Antibody variants against a DUF4327 domain-containing protein

The target is a DUF4327 domain-containing protein from Gloeobacterales, or possibly one domain of it: MVQAVRFSMDSLRREVRYRLESGNVLRSQPVAVLSKFYAPEEWCSLVEQLELLDIRLHDRLGELLGREEWPND

The starting antibody Fv, with its heavy and light chains each numbered sequentially, is: VH: EVQLVQSGAEVKKPGASVKVSCKASGYNIELYPMHWVRQAPGQGLEWIGGIFLMFDQRKYRRKFQGRVTMTADTSTSTVYMELSSLRSEDTAVYYCTRMSYLYFLPYLDYWGQGTLVTVSS VL: DVQVTQSPSSLSASVGDRVTITCRSSQSVNSSNRRTSLSWYLHKPGKAPQLLIYGISNRASGVPDRFSGSGSGTDFTLTISSLQPEDFATYYCLQSSNWSNTFGQGTKVEIK

Co-folded model of the target and the binder:
Amino acid sequence: MVQAVRFSMDSLRREVRYRLESGNVLRSQPVAVLSKFYAPEEWCSLVEQLELLDIRLHDRLGELLGREEWPND
Amino acid sequence: EVQLVQSGAEVKKPGASVKVSCKASGYNIELYPMHWVRQAPGQGLEWIGGIFLMFDQRKYRRKFQGRVTMTADTSTSTVYMELSSLRSEDTAVYYCTRMSYLYFLPYLDYWGQGTLVTVSS
Amino acid sequence: DVQVTQSPSSLSASVGDRVTITCRSSQSVNSSNRRTSLSWYLHKPGKAPQLLIYGISNRASGVPDRFSGSGSGTDFTLTISSLQPEDFATYYCLQSSNWSNTFGQGTKVEIK
Repeated sequence: MVQAVRFSMDSLRREVRYRLESGNVLRSQPVAVLSKFYAPEEWCSLVEQLELLDIRLHDRLGELLGREEWPND
Repeated sequence: EVQLVQSGAEVKKPGASVKVSCKASGYNIELYPMHWVRQAPGQGLEWIGGIFLMFDQRKYRRKFQGRVTMTADTSTSTVYMELSSLRSEDTAVYYCTRMSYLYFLPYLDYWGQGTLVTVSS
Repeated sequence: DVQVTQSPSSLSASVGDRVTITCRSSQSVNSSNRRTSLSWYLHKPGKAPQLLIYGISNRASGVPDRFSGSGSGTDFTLTISSLQPEDFATYYCLQSSNWSNTFGQGTKVEIK
């Protein structure tokens, strides 16, 4: 059986936090800057999953970390 | 809703070129690869190539390398496939189709209606 | 280049029959490889191809549950558990790798 690879808000926040701490991105930058860390196919998949999470490419990275305060399913 | 609408049928002579258009609506054509697939009479489906605009990448099946060019006009959300040096065996229905990678599983989710290209003397 | 071979090339069956179509790829499809997958399509004359199965075993939206996909490595199967009159068509598997694509040669299913 082939398993789909799904992102959660928690896993996305860990990735963003890692990139911020390593100095690769800034809180003021848009989500779209994450594209440089992915192969084209991986980025296409991430964009589709970000849409399901109601995250837009122009949202700022810092805003994602603030959202971790909200209840999730 | 995602829709792919292709240009009309073409009749060409051997040695000519044909340019088929695929107008997309309901999504941003930069974010998904667009592929072209053809079916000659009595034959199966054959992948020609694809274009991924966001990364400015094009991939063509080896047998079409040098004869096919894929371009786009983002202002009209239209992708083009041009096939040159036409031969009678290029007679086929040509489809555009969008590739999705949802959950890292690549597949062709939407298809155009097809464009018949006939190459005859 | 990846080679994809389907079997059989054609078959005839009655409504209600179980139909099995196989697909063999020269390149292994590993579920942990995020860029490689196998999918199945249905194609009727005069119509665009239609997605049936993606990621080996996932049915596309609106596809009846009589269609199922299975397999691993290089060997894959599409099964129609109870053939219906609307299922006569040509079926194709597609191996996708590094956003390049290879179709099998197709399997024509004819209803007696």

All structures and outcomes here are computed rather than measured, with each effect judged by comparing predicted interfaces.

Light Ile56, in CDR-L2, rests against target Val2. Would you expect Ile56Leu to loosen the antibody's hold? No, the predicted hold is about the same, and the starting design remains the baseline. Leucine makes no steady target contact, which suggests that touching Val2 contributes little.

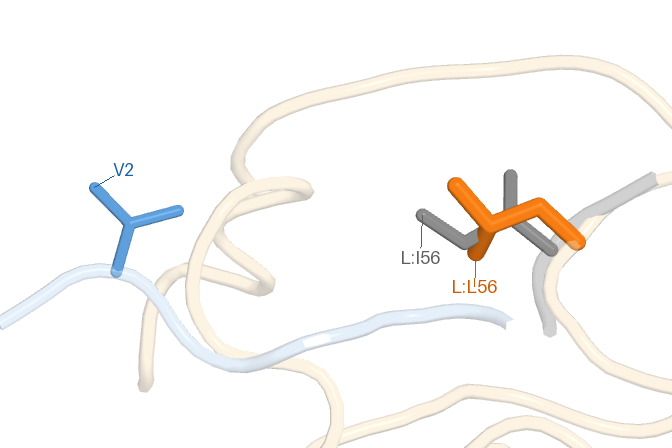
Light Ile56Leu is shown near target Val2, with the old side chain gray, the new one orange and the target blue. Dashes in these pictures mark polar contacts in a single prediction; the description keeps to bonds found in a majority of the models.

Heavy Tyr101, in CDR-H3, lies against target Glu41, Cys44 and Ser45, and its backbone hydrogen-bonds to Ser45 and Glu48. What does Tyr101Leu do to the strength of the complex? It is predicted to weaken it, so tyrosine stays. The variant cannot be placed reliably on the target, leaving no contacts to explain the decline.

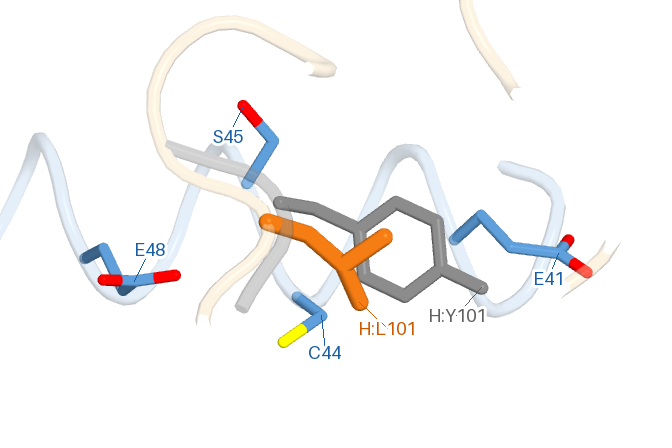
Heavy Tyr101Leu is shown with target Glu41, Cys44, Ser45 and Glu48.

Light Ile56Tyr puts an aromatic ring in place of the isoleucine touching target Val2. Is binding lower or higher afterward? Neither: predicted binding is essentially the same, and the baseline stands. Tyrosine keeps the Val2 contact but fares much like leucine, so this position appears tolerant.

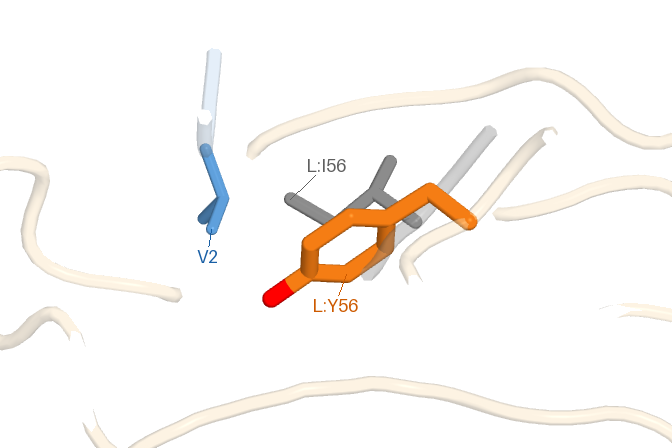
Light Ile56Tyr is shown with target Val2.

Heavy Tyr32, in CDR-H1, leans on target Glu48. Does the Tyr32Leu design bind better than the baseline? Yes, predicted binding improves, and this becomes the baseline. Leucine touches target Cys44 as well as Glu48, while heavy Leu102 gains contact with target Leu52. A compact, nonpolar side chain probably fits this helix better than the long phenol.

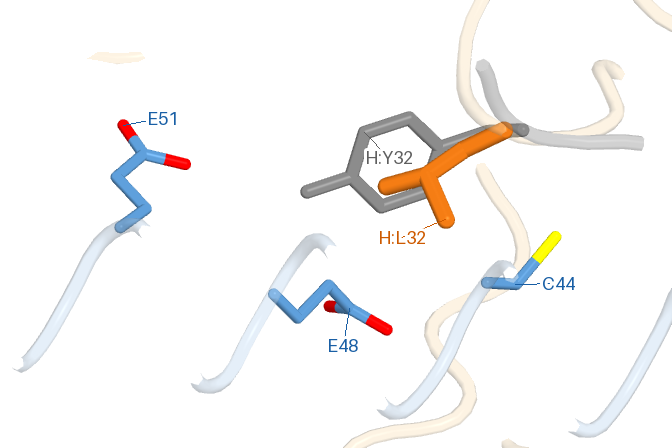
Heavy Tyr32Leu is shown with target Cys44, Glu48 and Glu51.

Heavy Phe52, in CDR-H2, covers target Pro40 and Cys44. Could Phe52Leu cost the antibody some of its grip? No, the modelled grip tightens, and the edit is kept. Leucine retains only Cys44, but heavy Leu31 regains a contact with target Leu57 seen in the starting design, and light Arg35 forms a salt bridge with target Glu42. Removing bulk may let the surrounding loops settle closer.

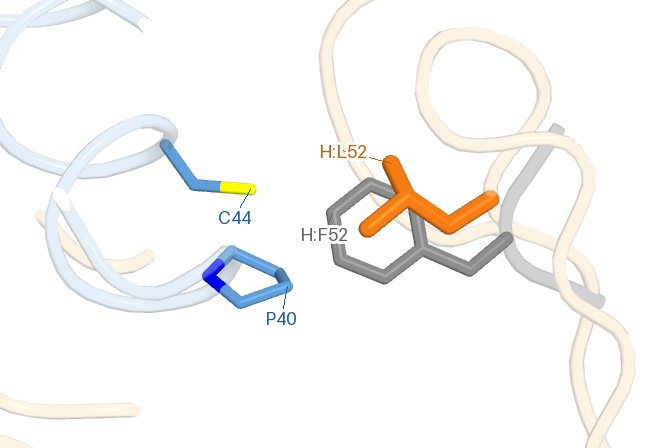
Heavy Phe52Leu is shown with target Pro40 and Cys44.

Heavy Leu32 now sits against target Cys44 and Glu48. Would you expect Leu32Lys to loosen the hold? Yes, the predicted hold loosens, so leucine stays. Lysine forms a salt bridge with Glu48, and heavy Asp109 no longer lies near that like charge. However, the Cys44 contact disappears, heavy Leu102 leaves target Leu52, and light Arg35 loses its bridge to target Glu42. The new charge pair apparently cannot repay these losses.

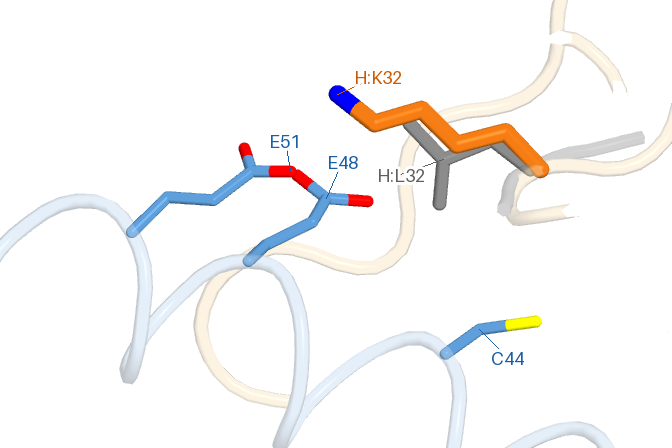
Heavy Leu32Lys is shown with target Cys44, Glu48 and Glu51.

Heavy Tyr101 still touches target Glu41, Cys44 and Ser45, with backbone hydrogen bonds to Ser45 and Glu48. What does Tyr101Pro do to the strength of the complex? It is predicted to weaken it greatly and is dropped. No dependable bound arrangement emerges, so the cause is uncertain. Proline lacks an amide hydrogen and restricts the backbone, which could disrupt the loop's hydrogen bonding.

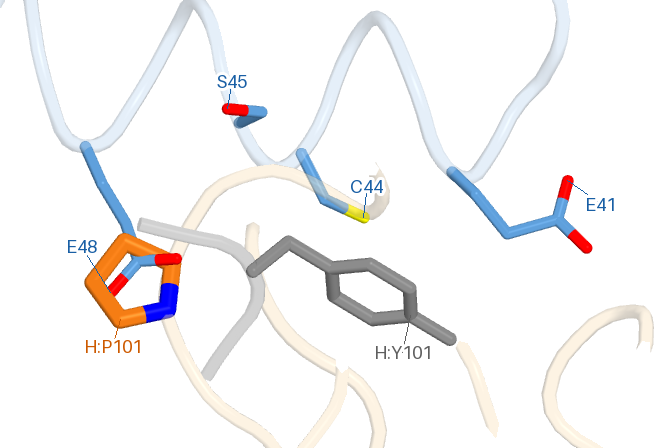
Heavy Tyr101Pro is laid onto the baseline's pose, with target Glu41, Cys44, Ser45 and Glu48.

Heavy Met54, in CDR-H2, contacts target Trp43. Is binding lower or higher after Met54Phe? Predicted binding is higher, and the edit joins the baseline. Phenylalanine keeps Trp43 and also reaches target Ser35. Its broad, rigid ring probably covers this patch better than flexible methionine does.

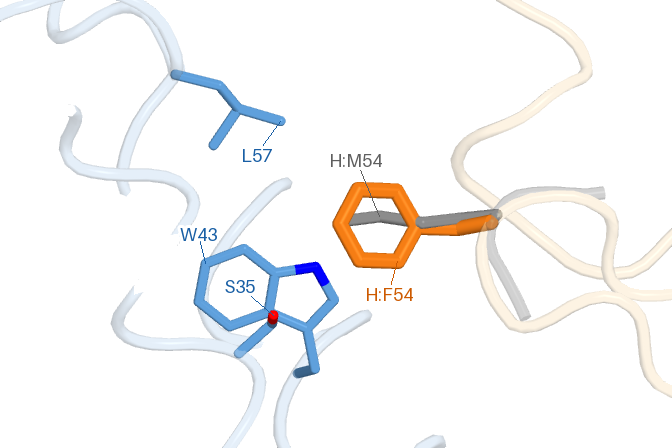
Heavy Met54Phe is shown with target Ser35, Trp43 and Leu57.

In this baseline, heavy Tyr101 has the same contacts with target Glu41, Cys44, Ser45 and Glu48. Does Tyr101Leu improve binding in this setting? No, predicted binding is on a par, and tyrosine is retained. Leucine reproduces both the packing and the backbone hydrogen bonds. Since the same edit harms the starting design, the changes at heavy 32, 52 and 54 may together make the interface less dependent on this ring.

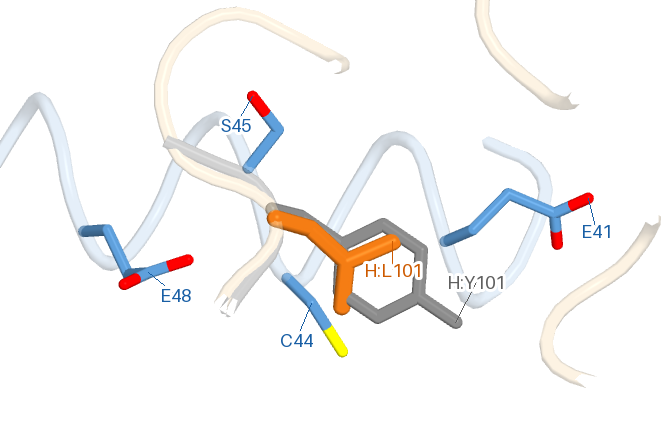
Heavy Tyr101Leu is shown with target Glu41, Cys44, Ser45 and Glu48.

Light Arg35, in CDR-L1, currently rests on target Glu41. Could the charge reversal Arg35Glu cost some grip? No, the computed grip stays about as before, and arginine remains. Glutamate lies near the like charge of target Glu42 without an evident penalty, perhaps because water screens the repulsion.

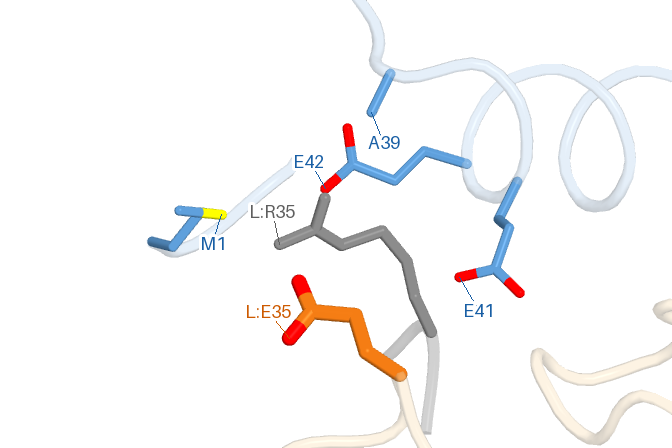
Light Arg35Glu is shown with target Met1, Ala39, Glu41 and Glu42.

Heavy Gln57, in CDR-H2, only grazes target Pro40. Would you expect Gln57Leu to loosen the hold? No, the predicted hold is essentially unchanged, and the edit is not carried forward. Leucine does settle against Pro40, but this extra nonpolar contact seems to add little.

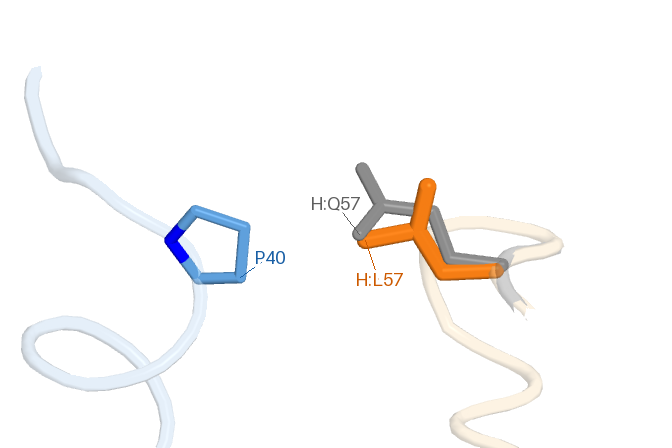
Heavy Gln57Leu is shown with target Pro40.

Heavy Tyr103, in CDR-H3, contacts target Ala4, Val5, Arg6 and Gln49, and its backbone hydrogen-bonds to Ser45 and to the backbone of Val5. What does Tyr103Asn do to the strength of the complex? Nothing notable is predicted, so the baseline stands. Asparagine merely brushes target Gln3, Val5, Ser45 and Gln49, and heavy Phe104 loses contact with target Glu42. The tyrosine's interactions apparently matter less than their extent suggests.

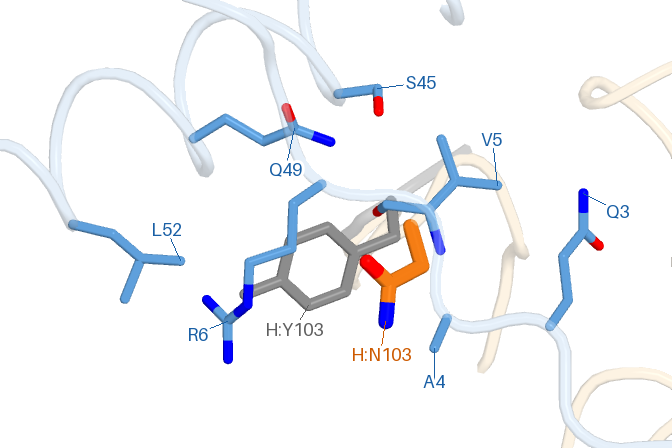
Heavy Tyr103Asn is shown with target Gln3, Ala4, Val5, Arg6, Ser45 and Gln49.

Heavy Phe54 spans target Ser35 and Trp43. Is binding lower or higher after Phe54Leu? Predicted binding is lower, so phenylalanine stays. Leucine loses Ser35 and scarcely reaches Trp43. Together with the methionine comparison, this suggests that the site rewards the ring's reach and flat surface beyond simple hydrophobicity.

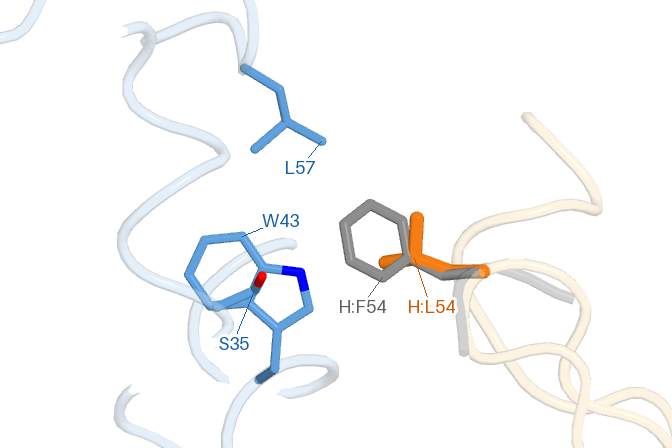
Heavy Phe54Leu is shown with target Ser35, Trp43 and Leu57.

Heavy Leu102, in CDR-H3, nestles among target Glu48, Gln49 and Leu52, with a backbone hydrogen bond to Glu48. Does the Leu102Trp design bind better than the baseline? No, predicted binding declines, and leucine is kept. Tryptophan preserves the hydrogen bond and touches Glu48 and Leu52, but loses Gln49. Its large indole probably fits this stretch of helix less snugly.

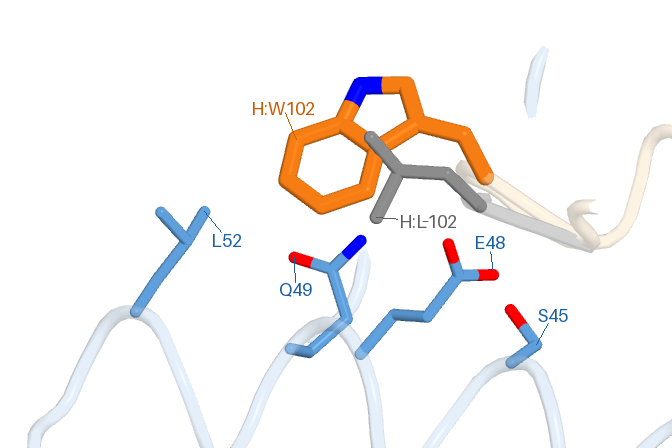
Heavy Leu102Trp is shown with target Ser45, Glu48, Gln49 and Leu52.

Heavy Tyr103 lies along target Ala4, Val5, Arg6 and Gln49, with backbone hydrogen bonds to Val5 and Ser45. Could Tyr103Phe, which removes its hydroxyl, cost some grip? No, the modelled grip stays much as before, and the baseline is unchanged. Phenylalanine keeps Ala4, Gln49 and the Ser45 bond while releasing Val5 and Arg6. As with asparagine, this position's contacts near the target's N-terminus look dispensable.

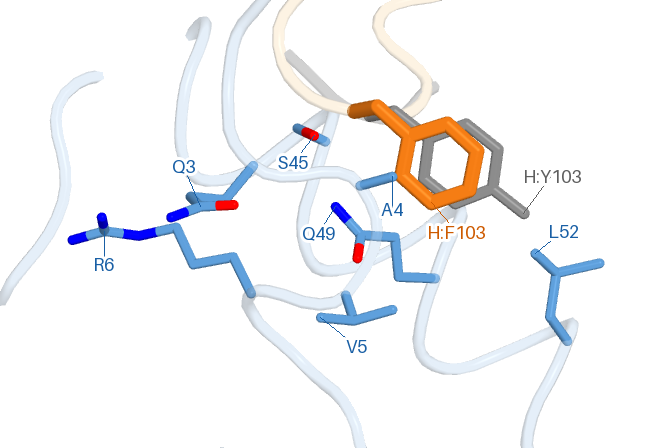
Heavy Tyr103Phe is shown with target Ala4, Val5, Arg6, Ser45 and Gln49.

Heavy Phe104, in CDR-H3, touches target Val5, Phe7, Glu42 and Ser45, with a backbone hydrogen bond to Ser45. Would you expect Phe104Leu to loosen the hold? No, the predicted hold tightens, and the edit is kept. Leucine gives up Phe7 and preserves the rest. The contacts alone do not explain the gain, though a smaller side chain may be easier to accommodate.

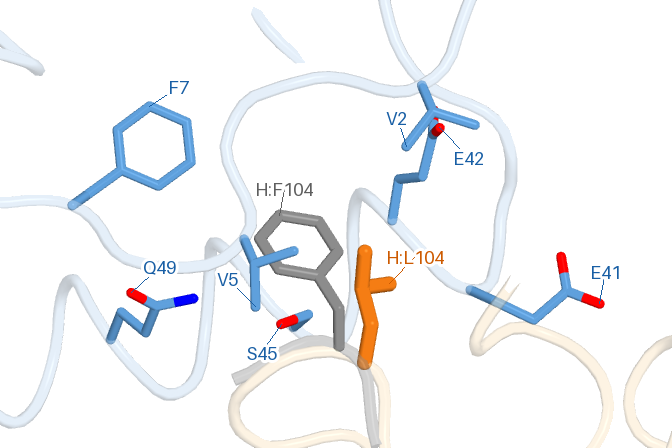
Heavy Phe104Leu is shown with target Val5, Phe7, Glu42 and Ser45.

The best design overall carries heavy Tyr32Leu + Phe52Leu + Met54Phe + Phe104Leu. Its interface is modelled with confidence, and it is predicted to bind far better than the starting design.

Its sequence is: VH: EVQLVQSGAEVKKPGASVKVSCKASGYNIELLPMHWVRQAPGQGLEWIGGILLFFDQRKYRRKFQGRVTMTADTSTSTVYMELSSLRSEDTAVYYCTRMSYLYLLPYLDYWGQGTLVTVSS VL: DVQVTQSPSSLSASVGDRVTITCRSSQSVNSSNRRTSLSWYLHKPGKAPQLLIYGISNRASGVPDRFSGSGSGTDFTLTISSLQPEDFATYYCLQSSNWSNTFGQGTKVEIK

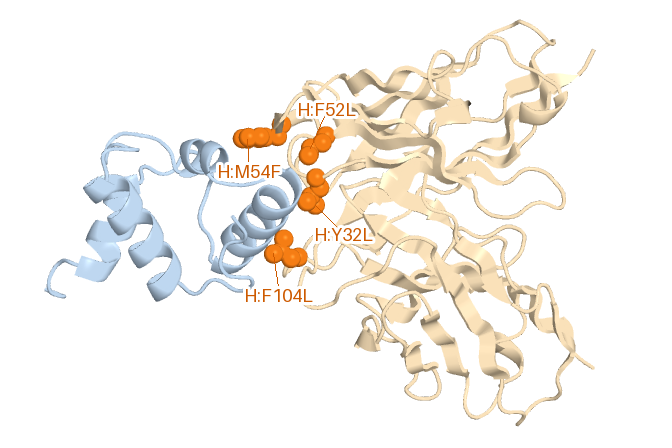
The whole final complex is shown with the target pale blue, the antibody pale orange and the side chains that differ from the start as orange spheres.

The predictions favor a binder that fits closely along the target helix from Pro40 to Leu52. Heavy CDR-H3 supplies the central hydrogen bonds, with Ser100 bonding to target Glu48 and the backbone of residues 101 to 104 engaging target Ser45 and Glu48. Around these, leucine is favored at heavy 32 and 52 against target Cys44, at heavy 102 against target Glu48, Gln49 and Leu52, and at heavy 104 against target Val5, Glu42 and Ser45. Heavy 54 does best with an aromatic ring over target Ser35 and Trp43. Tyrosine is the safer choice at heavy 101, where leucine matches it only in an improved background.

The predictions argue most strongly against proline at heavy 101, and also against lysine at heavy 32, leucine at heavy 54 and the bulky aromatics compared at heavy 32, 52, 102 and 104. Light 35 and 56 and heavy 57 and 103 tolerate the substitutions tried. Although the target helix is acidic, these comparisons favor well-sized nonpolar side chains over added charge pairing.